Reshaping a minibinder against a DUF3802 domain-containing protein

The binder covers a mostly helical surface of its target, a DUF3802 domain-containing protein from Gammaproteobacteria. Aromatic side chains lie there among acidic and basic ones, with a loop arginine at one edge. The binder, 73 residues long, meets this surface with its second and third helices.

The target sequence: MRQTSVADTLREYLSLLELLDDAYWESGTMEHKDMLYDILSILNQEVAEINKLKRDDHHYPYEVMTEGMRRIVPRLERLDEQREAVILRTQTLTDFRDIVSSVMAILEAQLNP

The starting binder sequence: GEKKELNLEELIKEFRKVFEEELKKRSLEEEEIFDAGKEAYKEIARKYNYDPMIMLRIMDFEVQKYVEELKNQ

Co-folded model of the target and the binder:
């Protein structure tokens, strides 16, 4: 499987961040908010590291930069399993399915080359 | 960029100002109140430079507090 570029990866991660911010505000319990917050924290740290790269380098293949991101898959899987309980609005839930599939594909290419 | 820095107290005051403006556009149903909080959070995040994770918790707390006060009226 061909690795995704830094630019394309950043686009997907920013989309997931915005979606999970929306889910956080829309969620009904502190337990669900805490699950989302943990994932948001990991993604924000990875995006911060990506943003330190020179813009000319964004066409190169992406490689995971932070330890939290190397370990995010079980957290995303747990969120995906509980998505209908955690993500309350239909539009947010629909967008989540598509974006999480893209992000998991990026991560699979990194962790199982 | 052009993001300003505020201390925490100033940040909360700016959030409350924007949150109140968003509430004026809406009914006081809980879903609408949380939408107002979300929009205010996004506006403050665009305008000021601070830790988005700390911001999210603090601003959520402010909105939750408002909702609880309405329930107790």
């Amino acid at each position: 499987m061909r690795q995704t570029s830094v630019a394309d990866t950043l686009r997907e991660y920013l989309s997931l961040l915005e979606l999970l911010d929306d889910a956080y505000w829309e969620s009904g319990t502190m337990e669900h908010k805490d699950m989302l917050y943990d994932i948001l924290s990991i993604l924000n740290q990875e995006v911060a590291e990506i943003n330190k790269l020179k813009r000319d380098d964004h066409h190169y293949p992406y490689e995971v930069m932070t330890e939290g991101m190397r370990r995010i898959v079980p957290r995303l899987e747990r969120l995906d399993e509980q998505r209908e309980a955690v993500i309350l609005r239909t539009q947010t839930l629909t967008d989540f399915r598509d974006i999480v599939s893209s992000v998991m594909a990026i991560l699979e290419a990194q962790l199982n080359p | 960029g052009e993001k300003k820095e505020l201390n925490l107290e100033e940040l909360i005051k700016e959030f409350r100002k924007v949150f109140e403006e968003e509430l004026k556009k809406r009914s006081l149903e809980e879903e609408e109140i949380f939408d107002a909080g979300k929009e205010a959070y996004k506006e403050i995040a665009r305008k000021y430079n601070y830790d988005p994770m700390i911001m999210l918790r603090i601003m959520d707390f402010e909105v939750q507090k408002y909702v609880e006060e309405l329930k107790n009226q």

Every structure and effect described here is computed, and none has been measured. Each step makes one or more changes to the baseline, the best binder so far, and is compared with it.

At the start, the binder's Lys38, Tyr41, Leu56, Met59 and Val63 surround the target's Trp25, while its Met53 rests against the target's Tyr37, Leu40, Ser41 and Asn44. Salt bridges border these nonpolar contacts.

What happens when the binder takes p.Asp35Tyr and p.Lys38Val together? The pair is predicted to diminish binding greatly. In the baseline's second helix, Asp35 forms a salt bridge with the target's Arg89. Lys38 lies against the target's Asp22 and Trp25 and pairs with its Glu26, though it also comes near the like charge of Arg89. The variant has no reliable placement on the target, so its new contacts cannot be read. Losing the charge pairs is a plausible cause, but the two changes cannot be separated here.

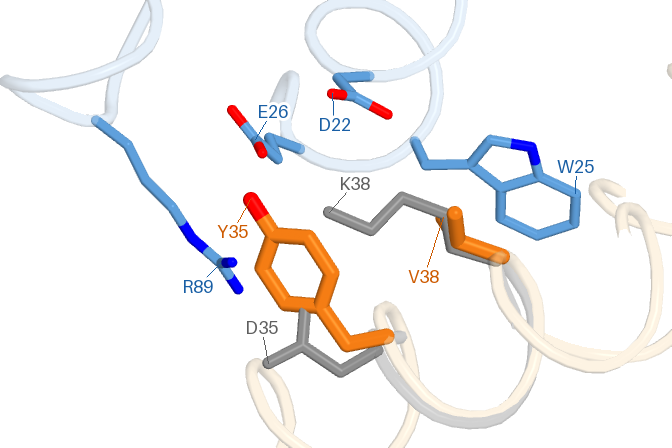
The binder changes p.Lys38Val and p.Asp35Tyr are laid onto the earlier pose near target Asp22, Trp25, Glu26 and Arg89, with old side chains gray, new ones orange and target residues blue. Throughout, dashed lines are the polar contacts of just the one model drawn; only those that persist from model to model count as bonds in the text.

How does the binder fare with p.Tyr41Phe and p.Met59Phe? Together they are predicted to boost binding, and the variant becomes the baseline. Position 41, in the second helix, sheds a hydroxyl, stays against the target's Trp25 and now also touches its Asp21. Position 59, in the third helix, meets Trp25 with a ring in place of a flexible chain. The binder's unchanged Phe34 also comes into contact with Trp25. Aromatic rings offer broad, rigid faces to a tryptophan, so a snugger enclosure may explain the gain, though neither change can claim it alone.

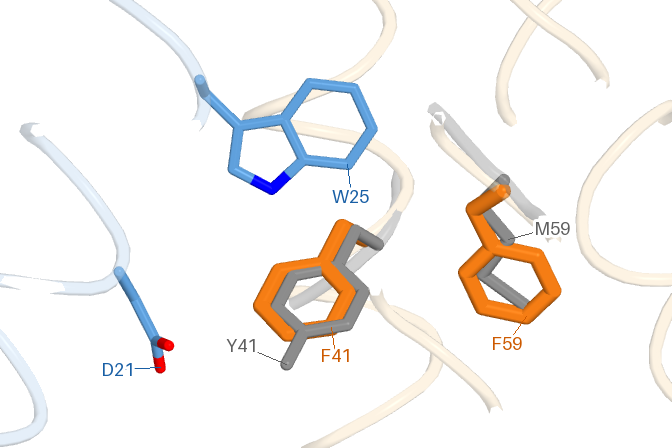
The binder changes p.Tyr41Phe and p.Met59Phe are shown with target Asp21 and Trp25.

What do p.Ile54Gly and p.Val63Phe do in the third helix? They are expected to diminish binding sharply. The binder's Ile54 only grazes the target's Tyr37, while its Val63 sits against Trp25. With both replaced, no dependable complex emerges. Glycine tends to loosen a helix, and phenylalanine may be too large for the space valine fills. Either could be responsible.

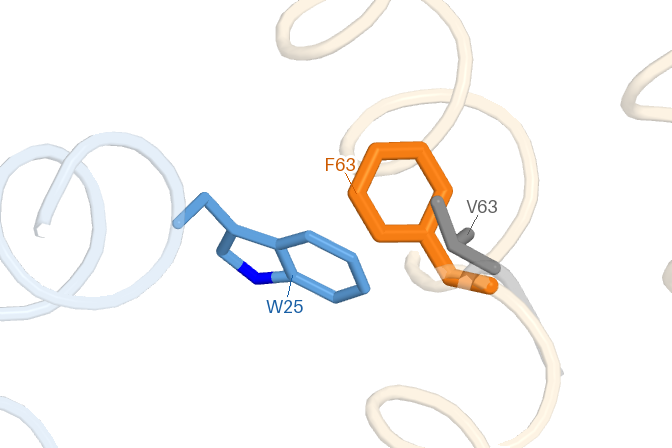
The binder change p.Val63Phe is shown with target Trp25.

What follows from p.Glu31Leu with p.Leu56Phe? Predicted binding is greatly diminished. The baseline's Glu31, in the second helix, forms a salt bridge with the target's Arg89, and its Leu56, in the third, nestles against the target's Tyr24 and Trp25. The variant finds no convincing position on the target. Leucine cannot pair with arginine, and a ring at 56 might crowd the target's aromatics, but the share of each is unknown.

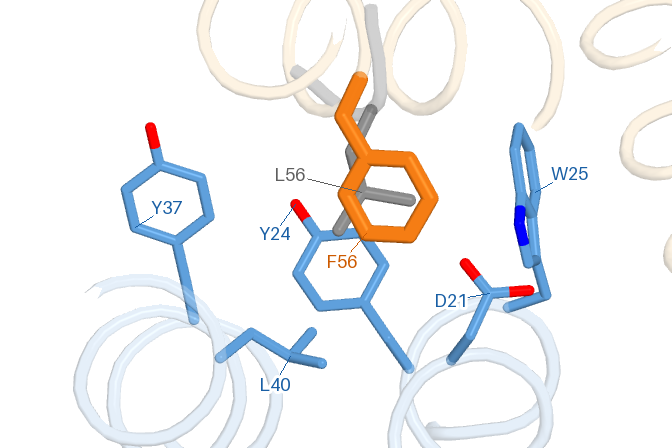
The binder change p.Leu56Phe is shown with target Asp21, Tyr24, Trp25, Tyr37 and Leu40.

What is the effect of p.Ile54Leu on its own? It is predicted to diminish binding by a wide margin. Leucine brushes the target's Tyr37 as lightly as isoleucine does, so the local contacts do not explain the result. Farther off, the binder's Phe34 leaves the target's Trp25 and its Phe41 leaves Asp21, while its Lys38 gains a salt bridge with Asp22. Position 54 may influence how the binder's helices sit.

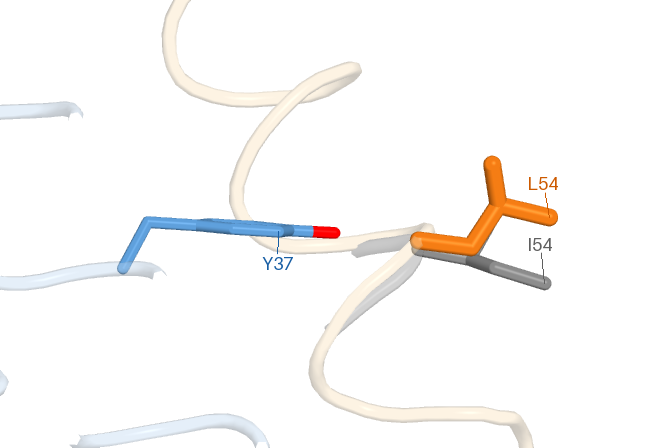
The binder change p.Ile54Leu is shown with target Tyr37.

Where do p.Lys42Asn and p.Met53Leu take the design? The prediction is that they diminish binding heavily. The binder's Lys42, in the second helix, forms a salt bridge with the target's Asp22, whereas the shorter, neutral asparagine only skims Asp21. In the third helix, Leu53 keeps methionine's contacts with the target's Tyr37, Leu40, Ser41 and Asn44, including a backbone hydrogen bond to Tyr37. The binder's Lys38 switches its salt bridge from Glu26 to Asp22, its Phe41 loses Asp21, and its Phe59 loses Trp25. The missing charge looks the likelier cause, although this step does not isolate it.

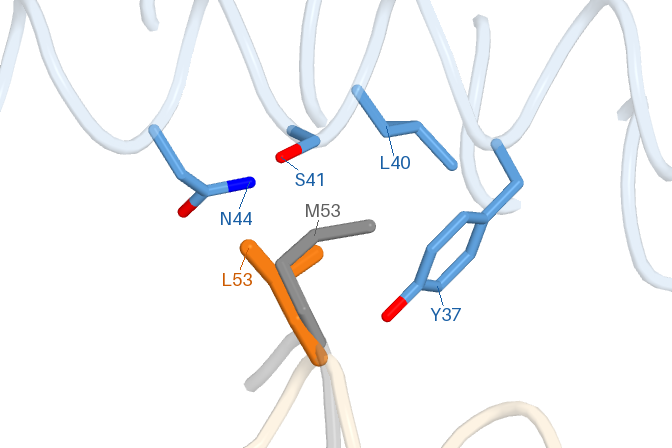
The binder change p.Met53Leu is shown with target Tyr37, Leu40, Ser41 and Asn44.

How does p.Ile54Met compare with the baseline? It is predicted to diminish binding severely. Methionine, like isoleucine, makes only glancing contact with the target's Tyr37, yet the binder's Phe34 and Phe59 both come away from Trp25. Leucine and methionine each lack isoleucine's branch next to the backbone, so that shape may help position the rings indirectly. The contacts at 54 itself offer no explanation.

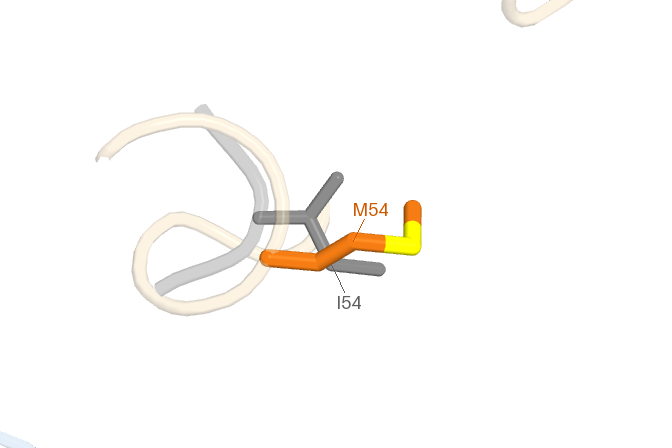
The binder change p.Ile54Met is shown with no target residue near enough to be drawn.

What comes of p.Phe59Val? A steep fall in binding is predicted. The baseline's Phe59 lies against the target's Trp25, and with valine there the binder cannot be placed with confidence. Valine is nonpolar too, but it is much shorter and less suited to a helix, so size and shape probably matter here.

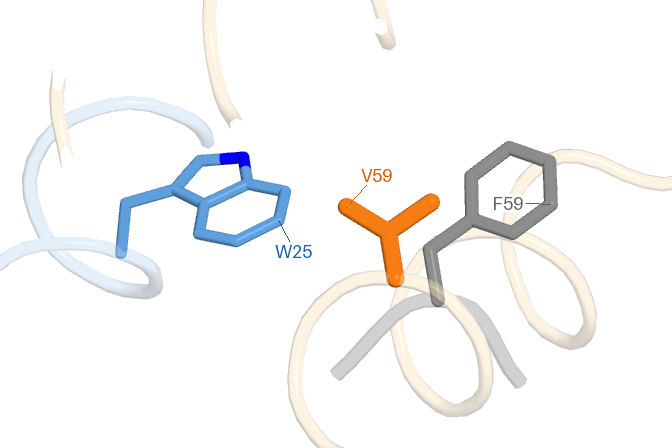
The binder change p.Phe59Val is shown with target Trp25.

What if the third helix carries both p.Phe59Lys and p.Gln64Pro? This combination is expected to diminish binding greatly. It removes the binder's ring from the target's Trp25 and replaces a glutamine that lies at the fringe of the target's Met30 and Lys33. No trustworthy arrangement of the two proteins results. Lysine brings charge into an aromatic cluster, and proline disrupts a helix's backbone hydrogen bonding, so either change could account for the loss.

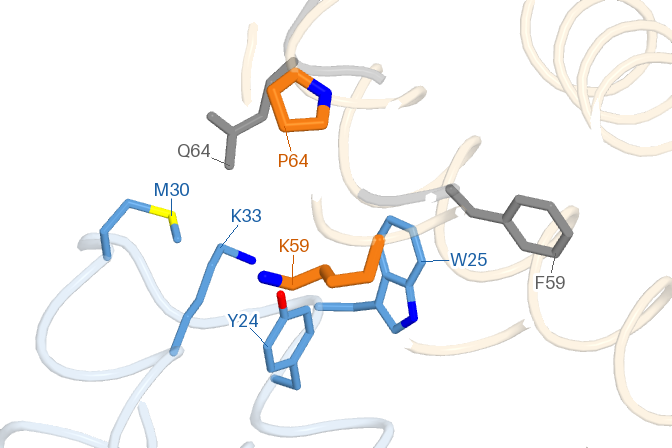
The binder changes p.Phe59Lys and p.Gln64Pro are laid onto the earlier pose near target Tyr24, Trp25, Met30 and Lys33.

What does p.Ala45Lys do in the second helix? It is predicted to boost binding, and it joins the two phenylalanines in the baseline. The binder's Ala45 has no lasting contact with the target, but lysine reaches the target's Asp21 and forms a salt bridge. The binder's Leu56 also regains the contact with Tyr37 that it had in the starting design. The gain belongs to this single change, and probably comes from adding a positive charge opposite an acidic patch without giving up an existing contact.

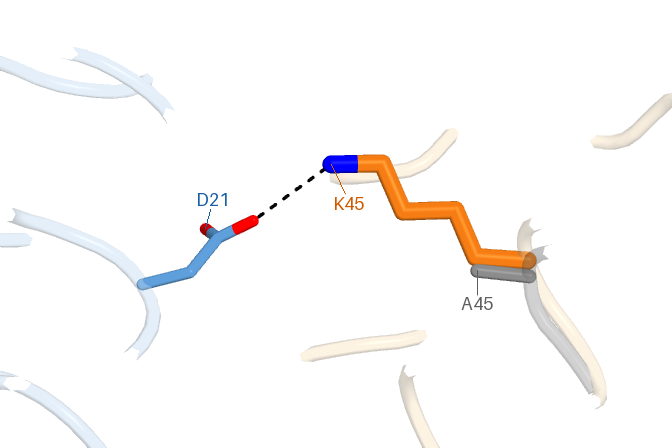
The binder change p.Ala45Lys is shown with target Asp21.

How does the design respond to p.Lys38Phe? Binding is predicted to diminish drastically. The binder's Lys38 runs along the target's Asp22 and Trp25 and ends in a salt bridge with Glu26. With phenylalanine, the complex has no well-defined arrangement. A ring could in principle suit Trp25 and would remove the like charge near the target's Arg89, but that apparently cannot make up for losing a flexible, positive side chain among acidic residues.

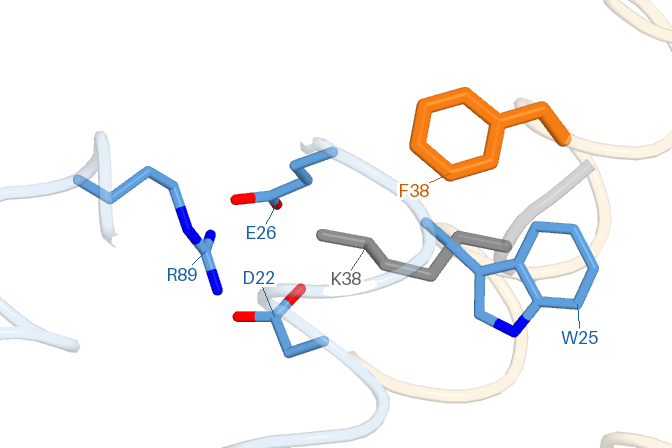
The binder change p.Lys38Phe is shown with target Asp22, Trp25, Glu26 and Arg89.

What is the result of combining p.Asp35Glu with p.Phe59Val? The two are predicted to diminish binding strongly. The binder's Glu35 keeps the salt bridge with the target's Arg89, and this time Val59 is seen touching Trp25. However, the binder's Glu31 no longer packs against Arg89, its Phe34 leaves Trp25, and its Leu56 leaves Tyr37. Valine at 59 causes a large predicted loss by itself on the earlier baseline, so it is the main suspect, and the effect of glutamate at 35 stays unresolved.

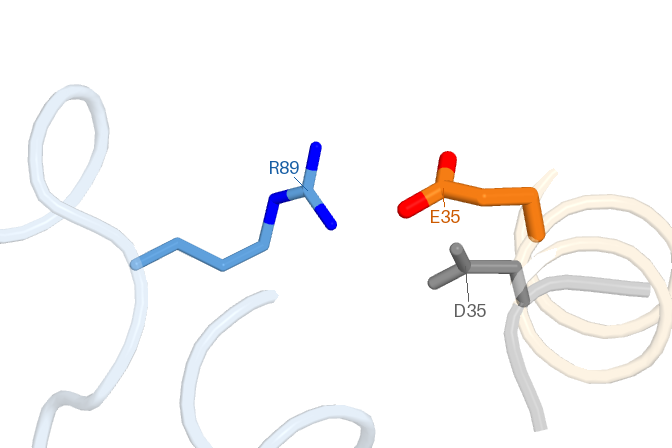
The binder change p.Asp35Glu is shown with target Arg89.

What difference does p.Met53Val make? It is expected to diminish binding, plainly though not drastically. Valine keeps the backbone hydrogen bond to the target's Tyr37 and still touches Tyr37, Ser41 and Asn44, but it no longer reaches Leu40. The binder's Leu56 also loses Tyr37, and its Asp60 stops packing against the target's Lys33. Methionine's long, flexible chain seems to fill this site better.

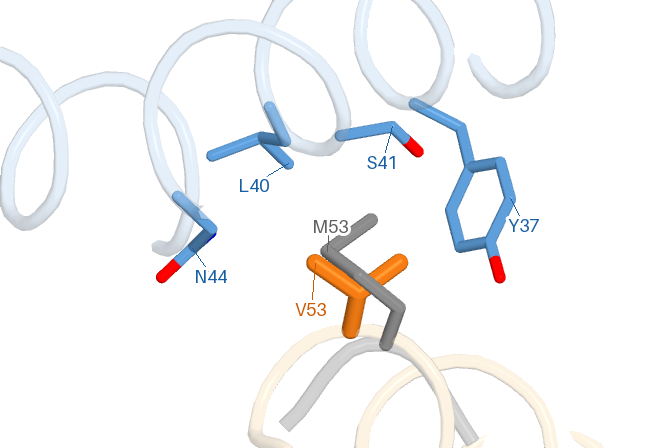
The binder change p.Met53Val is shown with target Tyr37, Leu40, Ser41 and Asn44.

How do p.Phe41Glu and p.Met53Phe work out together? Here the prediction is clearly diminished binding. The binder's Glu41 stays against the target's Trp25 and makes a hydrogen bond to it, but puts a negative charge beside the target's Asp21. Phe53 retains the backbone hydrogen bond and the contacts with the target's Tyr37 and Ser41, while losing Leu40 and Asn44. The binder's Leu56 again parts from Tyr37. Both charge repulsion at 41 and a poorer fit at 53 may contribute.

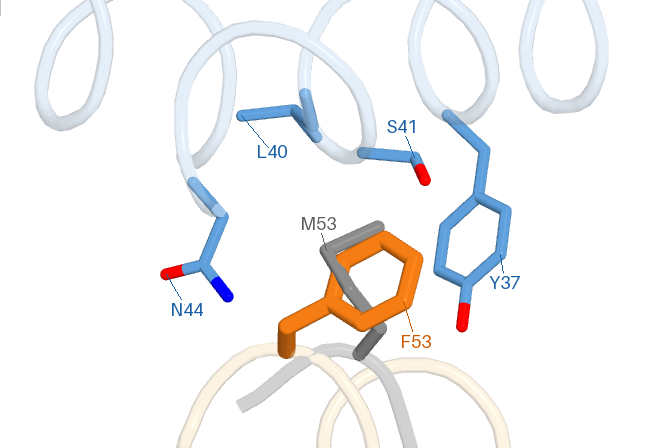
The binder change p.Met53Phe is shown with target Tyr37, Leu40, Ser41 and Asn44.

What does the binder make of p.Lys38Ala? The change is predicted to diminish binding greatly. Alanine is too short to copy lysine's contacts with the target's Asp22 and Trp25, it cannot pair with Glu26, and the variant has no reliable placement. Since a small side chain fares as poorly as a ring, crowding alone is an unlikely explanation. Lysine's reach and charge are what valine, phenylalanine and alanine all fail to supply.

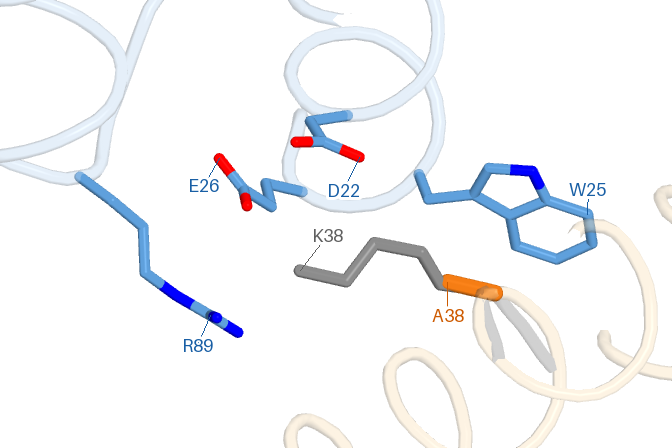
The binder change p.Lys38Ala is laid onto the earlier pose near target Asp22, Trp25, Glu26 and Arg89.

What happens with p.Leu56Ile? Predicted binding is essentially unchanged, and the baseline keeps leucine. Isoleucine preserves the contacts with the target's Tyr24, Trp25 and Tyr37 and also touches Asp21, with no evident benefit. This site appears to accept either shape of a medium-sized aliphatic side chain.

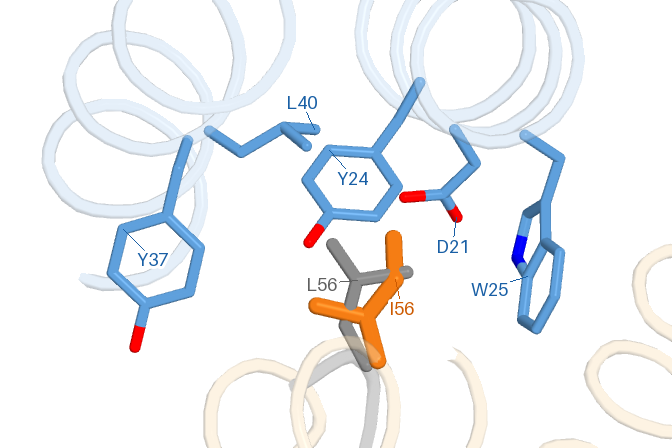
The binder change p.Leu56Ile is shown with target Asp21, Tyr24, Trp25, Tyr37 and Leu40.

The best design overall carries p.Tyr41Phe, p.Ala45Lys and p.Met59Phe. Its interface is modelled with confidence, and it is predicted to bind far better than the starting design.

Its sequence: GEKKELNLEELIKEFRKVFEEELKKRSLEEEEIFDAGKEAFKEIKRKYNYDPMIMLRIFDFEVQKYVEELKNQ

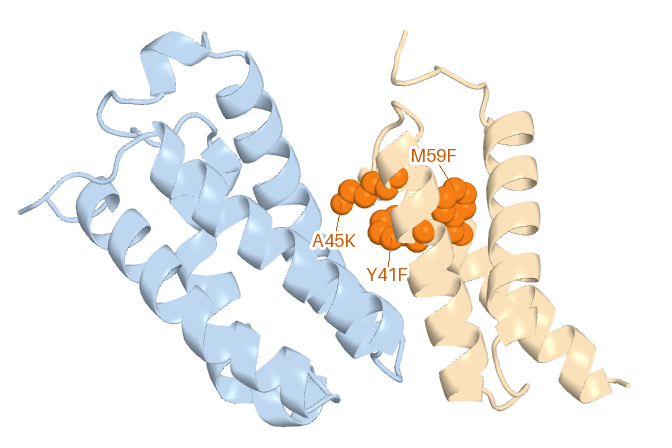
The whole final complex is shown with the target pale blue, the binder pale orange, and the side chains that differ from the start as orange spheres.

The predictions favor a binder that encloses the target's Trp25, using phenylalanines at 34, 41 and 59, valine at 63, and leucine or isoleucine at 56. Along the target's acidic Asp21, Asp22 and Glu26, they favor binder lysines at 38, 42 and 45, with the most direct evidence for 38 and 45. Methionine is preferred at 53, where it spans the target's Tyr37, Leu40, Ser41 and Asn44, and isoleucine at 54 despite its slight contact. The best design also keeps Glu31 and Asp35 opposite the target's Arg89, and Arg57 and Asp60 hydrogen-bonded to the target's Tyr24 and paired with its Asp34 and Lys33 respectively, though none of these is tested alone.

The predictions argue against replacing the binder's Lys38 with a nonpolar residue, shortening 53 or 59 to valine, or exchanging Ile54 even for a close relative. An acid at 41, glycine or proline in the third helix, and rings at 53, 56 or 63 also call for caution, although each appears only alongside another change.